# Editing a minibinder against an Acer TF-B3 domain-containing protein

The target is a TF-B3 domain-containing protein from Acer.

Target sequence: MAIIKRVLTSADIERRLTIPRYYVGAFPEVQESQAVELKMKDEMGHAWTFRCSLESAISPRLVFSSGWLHFVSSKHLHVGDTIIIHREVDQDNTAASYKIEVRKNQNNSQ

Starting minibinder: MKVKVKVKDVTLNFKFKNKSDEDIPIIIINAILTLERLRRKYGNKKIVLEKFDQYRKDVKEEAGVDVEVTNNN

Predicted structure:
Amino acid sequence: MAIIKRVLTSADIERRLTIPRYYVGAFPEVQESQAVELKMKDEMGHAWTFRCSLESAISPRLVFSSGWLHFVSSKHLHVGDTIIIHREVDQDNTAASYKIEVRKNQNNSQ
Amino acid sequence: MKVKVKVKDVTLNFKFKNKSDEDIPIIIINAILTLERLRRKYGNKKIVLEKFDQYRKDVKEEAGVDVEVTNNN
């Protein structure tokens, strides 16, 4: 099930991925001043690990820091490309698995 | 477009404007997951709904979607 669709900004490409606040319910809860590792599989089944933490003092946002720029480089992501994150939970366990999909900008909205 | 989603003892009432068919389910599922997380964390319905009000503000600010909550009988 798709839980995020985000058109990447320059900050997402150059520094870290920012998750809009209204998407945070689909991710593991991260405590203030804590970080967790979040594992995702790409479209080819390759595993990626991102360090997730809260960025902010007043209005915290989840960010993907360590591992994210490597993904950007490996997938040749640019401003205007879209990522879609899928979350899957089966009936017999409470663990979620994540997949990350890339849609390259096709200039179809010119 | 108006969408109503029953989540146990409450109904979430969405009013979407200028949202694609792909975006609508993503917004709905995130609202459901957020509400369920708040219920697990706090338990008390009054506190859960007070905390969910901040989420409603975030959705309005960042996505332009109105979300209202009504109690089920």

All structures and binding effects described here are computed, and none has been measured.

## The first helix and the target's N-terminal strand

The first mutant has aspartate in place of Ile26, a residue of the binder's first helix that rests against the target's Ala2, Ile3, Ile4 and Tyr23. The edit is predicted to destabilize the complex severely, and Ile26 stays. No reliable binding arrangement emerges, probably because a charged carboxylate is costly to bury on such a nonpolar patch.

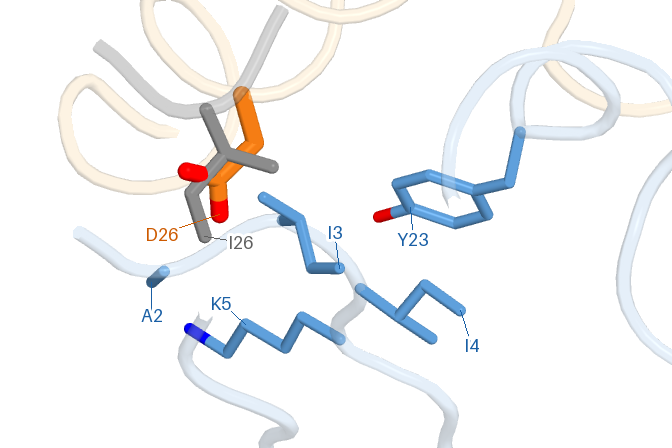
Aspartate in place of Ile26 near the target's Ala2, Ile3, Ile4, Lys5 and Tyr23, with the old side chain gray, the new one orange and target residues blue. The close-ups each come from a single predicted structure, whose polar contacts are dashed; the discussion ignores those that don't recur across predictions.

## The second helix and the third strand

On the binder's second helix, tyrosine goes in place of Asp58, which lies against the target's Arg21 and forms a salt bridge with it. This is computed to be favorable, and the mutant becomes the best design so far. Tyr58 gives up the salt bridge but still leans on Arg21. An aromatic ring may offer the long arginine side chain a better surface, while the binder's Glu62 still supplies a countercharge.

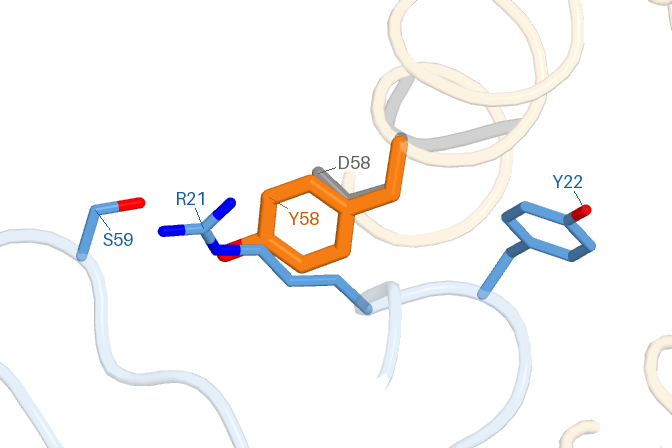
Tyrosine in place of Asp58, with the target's Arg21, Tyr22 and Ser59.

With Tyr58 carried forward, the next edit puts aspartate in place of Asn71, on the binder's third strand and without any lasting target contact. The score is essentially unchanged, so Asn71 is kept. The aspartate also stays clear of the target, which presumably explains the indifference.

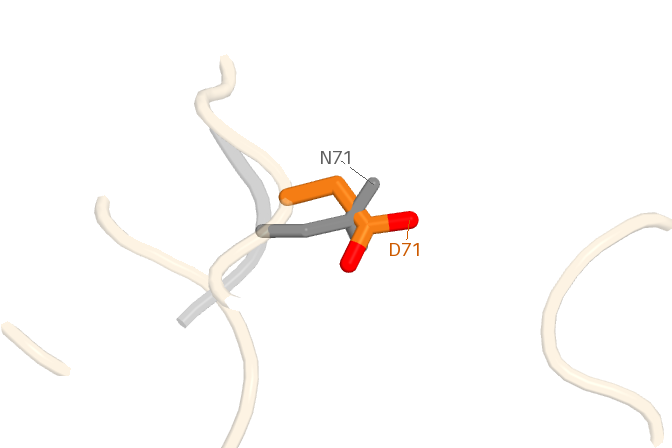
Aspartate in place of Asn71, with no target residue near enough to draw.

## Around the target's Met1 and Lys5

Back on the first helix, one mutant has tyrosine in place of Ile29, which touches the target's Met1. It is inferior by the score and is set aside. Tyr29 keeps Met1, reaches the target's Ile3 and hydrogen-bonds to its Arg87, so the added contacts do not account for the result.

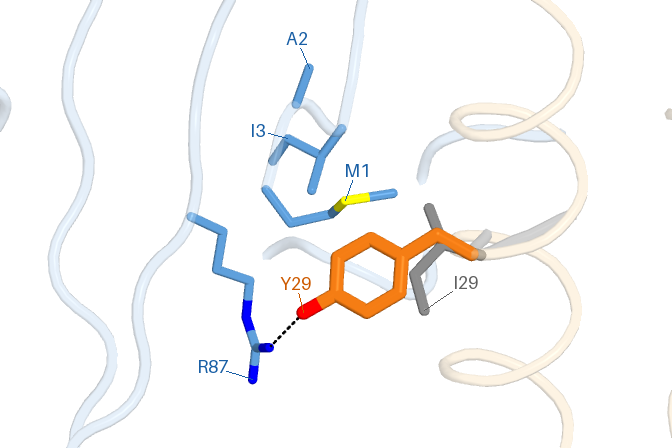
Tyrosine in place of Ile29, with the target's Met1, Ala2, Ile3 and Arg87.

Isoleucine in place of Ser20 alters a binder loop residue that only grazes the target's Lys5. The edit is computed to be strongly unfavorable and is dropped. Ile20 grazes Lys5 too, leaving the interface no help as an explanation. Serine often caps the start of a helix, and the loss may lie within the binder itself.

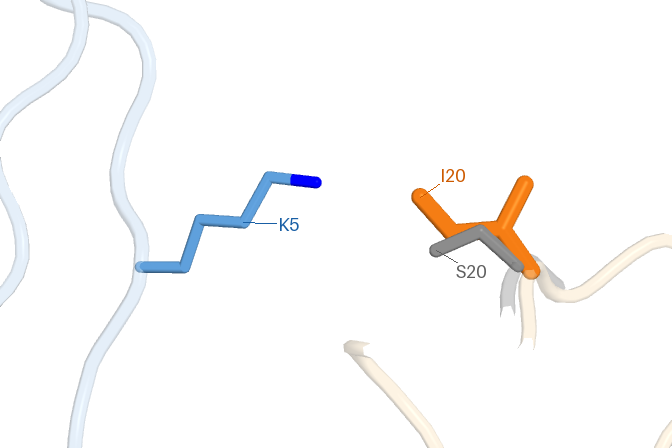
Isoleucine in place of Ser20, with the target's Lys5.

## Along the target's loop from Pro20 to Glu29

The next mutant has glutamate in place of Tyr58, the binder's ring against the target's Arg21. This is predicted to destabilize the complex, so tyrosine remains. Glu58 touches Arg21 without forming a salt bridge, and the binder's Glu62 loses contact with the target's Pro20. A negative charge seems a poor substitute for the ring.

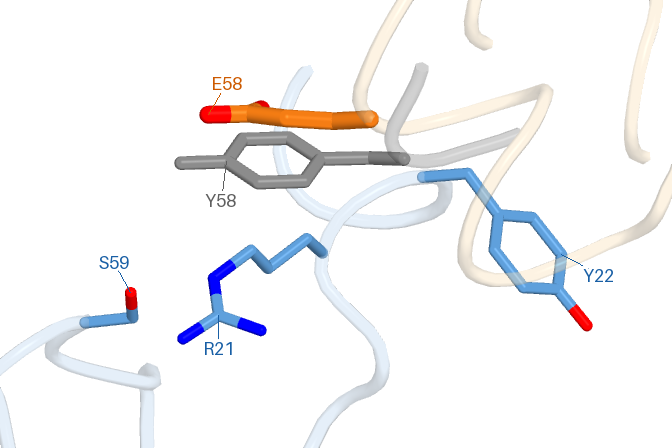
Glutamate in place of Tyr58, with the target's Arg21, Tyr22 and Ser59.

The binder's Arg37 hydrogen-bonds to the target backbone at Val24 and Phe27 and lies against Gly25 and Glu29. Lysine in place of Arg37 is computed to be about neutral, and the arginine is retained. Lys37 preserves the backbone bonds and trades the Gly25 contact for a salt bridge with Glu29. Either long, positive side chain appears able to do this job.

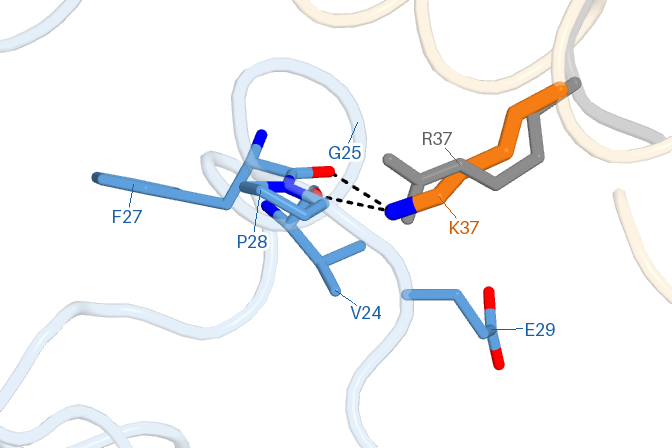
Lysine in place of Arg37, with the target's Val24, Gly25, Phe27, Pro28 and Glu29.

Next comes asparagine in place of Glu62. This binder glutamate sits against the target's Pro20, Arg21 and Tyr22, accepts backbone hydrogen bonds from Arg21 and Tyr22, and pairs with the charge of Arg21. The mutant is far inferior by the score and goes no further. It has no dependable modelled position on the target, likely because asparagine lacks both the reach and the charge for that network.

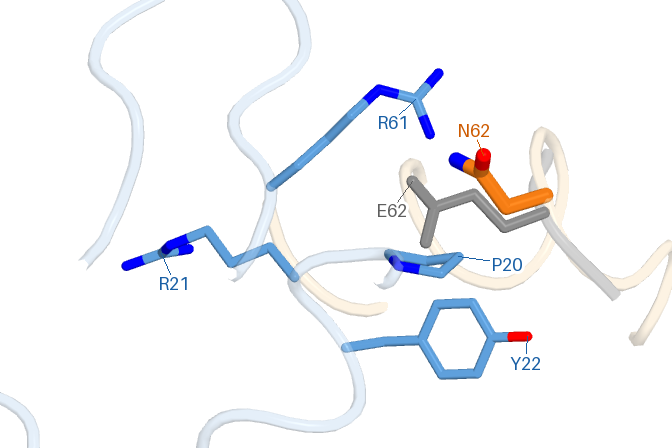
Asparagine in place of Glu62, with the target's Pro20, Arg21, Tyr22 and Arg61.

Aspartate in place of Leu33 changes the binder side chain covering the target's Gly25 and Ala26. The edit is computed to be unfavorable, and leucine stays. Asp33 leaves those residues for a salt bridge with the target's Arg87, and the binder's Lys41 gains one with the target's Glu32. Meanwhile the binder's Arg37 loses its backbone bonds and its Ile26 slips off the target's Ile4. The new ion pairs apparently cannot repay the lost packing and hydrogen bonds.

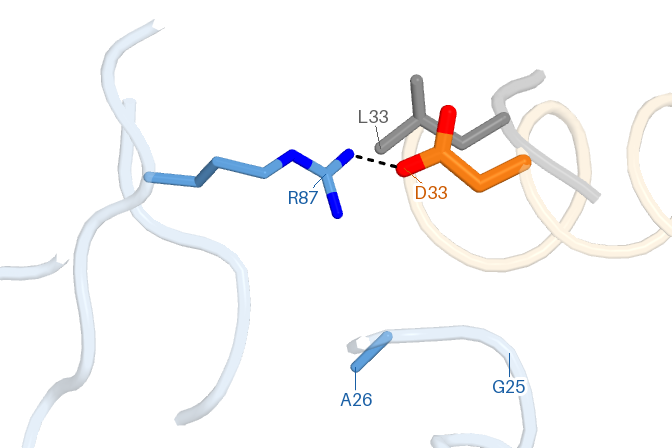
Aspartate in place of Leu33, with the target's Gly25, Ala26 and Arg87.

On the second helix, valine goes in place of Ala63, which touches the target's Tyr22. The prediction is a destabilized complex, so alanine is kept. Val63 still meets Tyr22, but the binder's Leu33 loses the target's Gly25. The branched side chain may nudge the binder out of position, and it also suits a helix less well.

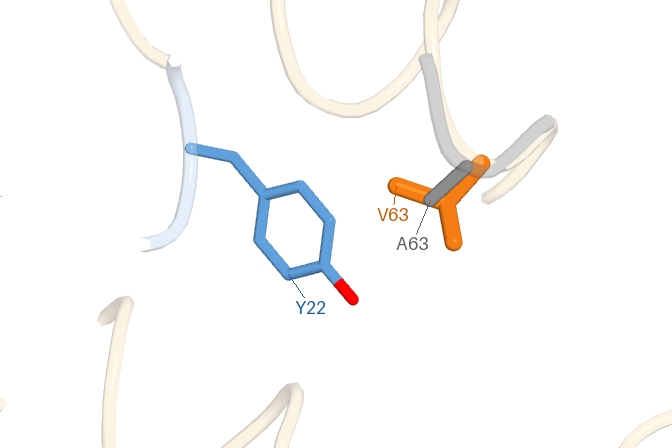
Valine in place of Ala63, with the target's Tyr22.

Another mutant carries asparagine in place of Tyr58, the binder residue resting on the target's Arg21. By the score it is inferior, and it is not adopted. Asn58 still touches Arg21, while the binder's Arg37 loses the target's Gly25. A small amide probably covers less of the arginine than a ring does.

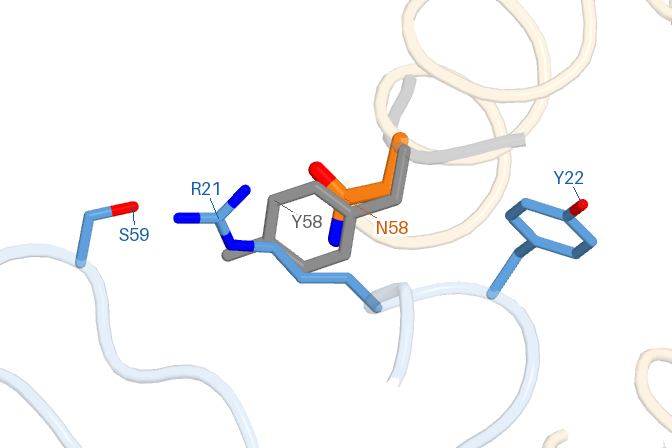
Asparagine in place of Tyr58, with the target's Arg21, Tyr22 and Ser59.

## Both helices, from the target's Met1 to Tyr23

Phenylalanine in place of Ile29 revisits the binder's contact with the target's Met1. It is computed to be unfavorable, leaving Ile29 in the design. Phe29 touches the target's Met1 and Ile3, much as tyrosine does. Since both rings fare worse, the trouble is likely their bulk or shape rather than tyrosine's hydroxyl.

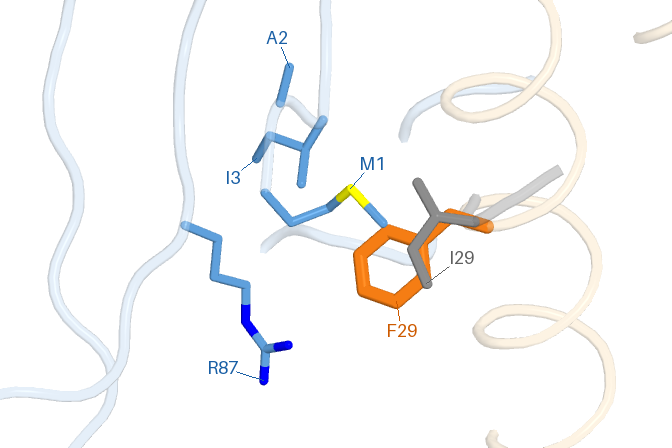
Phenylalanine in place of Ile29, with the target's Met1, Ala2, Ile3 and Arg87.

The following edit is glutamine in place of Tyr58, again opposite the target's Arg21. It is predicted to destabilize the complex and is discarded. Gln58 reaches Arg21, but the binder's Glu62 loses its bond to the target's Tyr22 backbone, and its Leu33 leaves the target's Gly25. Aspartate, glutamate, asparagine and glutamine all trail tyrosine here, which suggests that the broad aromatic face is what counts.

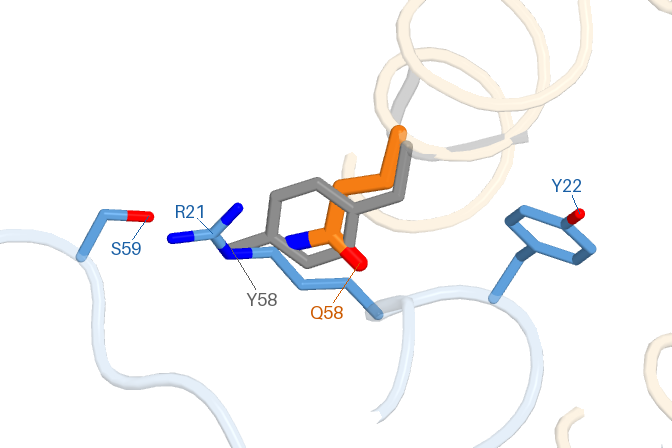
Glutamine in place of Tyr58, with the target's Arg21, Tyr22 and Ser59.

The binder's Asn30 hydrogen-bonds to the backbone of the target's Ile3 and nestles against its Tyr23. Arginine in place of Asn30 is computed to be highly unfavorable, so asparagine stays. The mutant finds no convincing placement on the target. Arginine is probably too long for a spot where a compact amide meets the backbone.

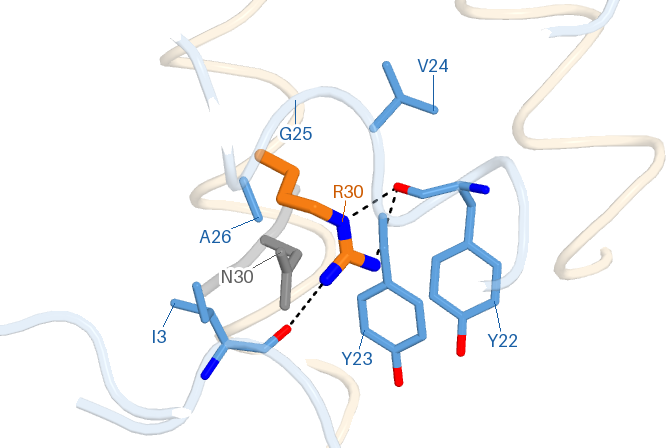
Arginine in place of Asn30, with the target's Ile3, Tyr22, Tyr23, Val24, Gly25 and Ala26.

Arginine in place of Glu62 reverses the binder charge that engages the target's Pro20, Arg21 and Tyr22. A large destabilization is predicted, and glutamate is retained. Arg62 merely brushes Tyr22. The binder's Ile26 also loses the target's Ile4, and its Arg37 loses the target's Gly25 and the Phe27 backbone. Together with the asparagine mutant, this points to a need for a negative hydrogen-bond acceptor.

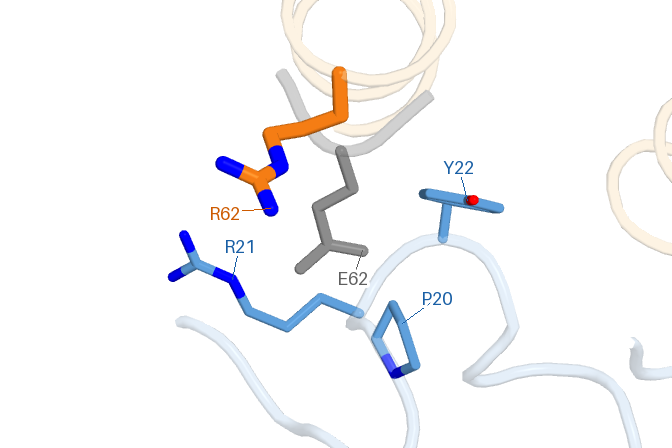
Arginine in place of Glu62, with the target's Pro20, Arg21 and Tyr22.

## The face of the first helix

One mutant has glutamine in place of Glu22, a binder residue that lies along the target's Lys5 and forms salt bridges with it and Arg103. It comes out about level by the score, so Glu22 remains. Gln22 hydrogen-bonds to both partners, suggesting that the charge is dispensable. Elsewhere the binder's Tyr58 gains a hydrogen bond to the target's Ser59, while its Leu33 loses the target's Ala26 and its Arg37 loses Gly25 and the Val24 backbone.

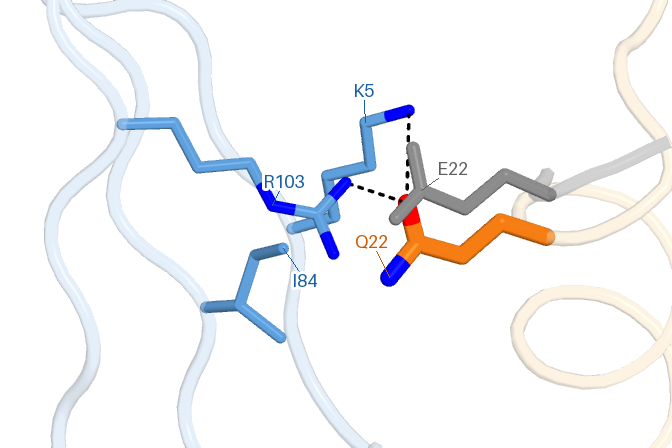
Glutamine in place of Glu22, with the target's Lys5, Ile84 and Arg103.

Phenylalanine in place of Leu33 enlarges the binder side chain over the target's Gly25 and Ala26. This edit is predicted to stabilize the complex, and the mutant becomes the best design so far. Phe33 keeps those contacts and extends to the target's Ile3. The binder's Lys41 pairs with the target's Glu32, and its Tyr58 bonds to the target's Ser59. Against that, its Ile26 loses the target's Ile4, and its Arg37 loses Gly25 and the Phe27 backbone. The ring plausibly helps by spanning the nonpolar surface between strand and loop, which aspartate leaves uncovered.

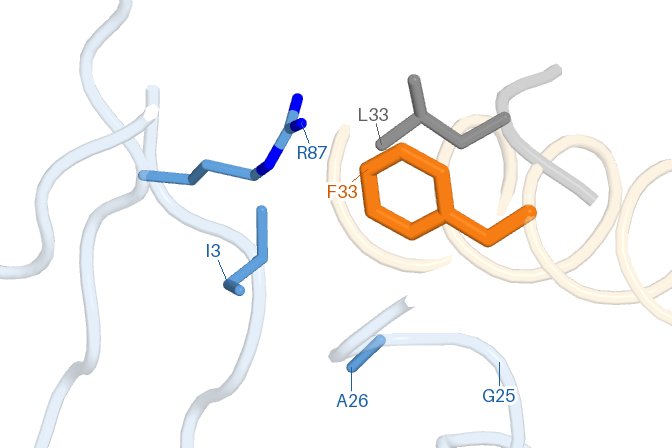
Phenylalanine in place of Leu33, with the target's Ile3, Gly25, Ala26 and Arg87.

## What this target wants

The best design overall has tyrosine in place of Asp58 and phenylalanine in place of Leu33. It is far superior to the start by the score, and its interface is modelled with confidence.

Final minibinder: MKVKVKVKDVTLNFKFKNKSDEDIPIIIINAIFTLERLRRKYGNKKIVLEKFDQYRKYVKEEAGVDVEVTNNN

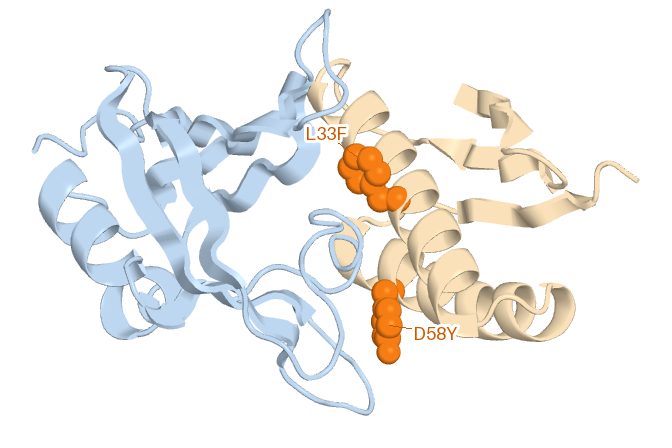
The final complex, with the target pale blue, the binder pale orange and side chains that differ from the start as orange spheres.

On the binder's first helix, the predictions favor nonpolar cover for the target's N-terminal strand and adjacent loop: isoleucine at 26 and 29, and phenylalanine at 33. Among these, compact Asn30 bonds to the target's Ile3 backbone. The polar edges look more tolerant, accepting glutamate or glutamine at binder position 22 and arginine or lysine at 37.

On the second helix, they favor Glu62 against the backbone and charge of the target's Arg21, an aromatic Tyr58 alongside that arginine, and a small Ala63 by the target's Tyr22. The binder's Tyr55, Asp23 and Lys41 also contact the target, though no mutant tests them.

The predictions argue against aspartate at binder positions 26 or 33, rings at 29, arginine at 30, the tested acids and amides at 58, valine at 63 and isoleucine at 20. Both replacements of Glu62 are computed to be very costly. For predicted binding to this target, well-fitted packing and backbone hydrogen bonds appear to matter more than extra salt bridges.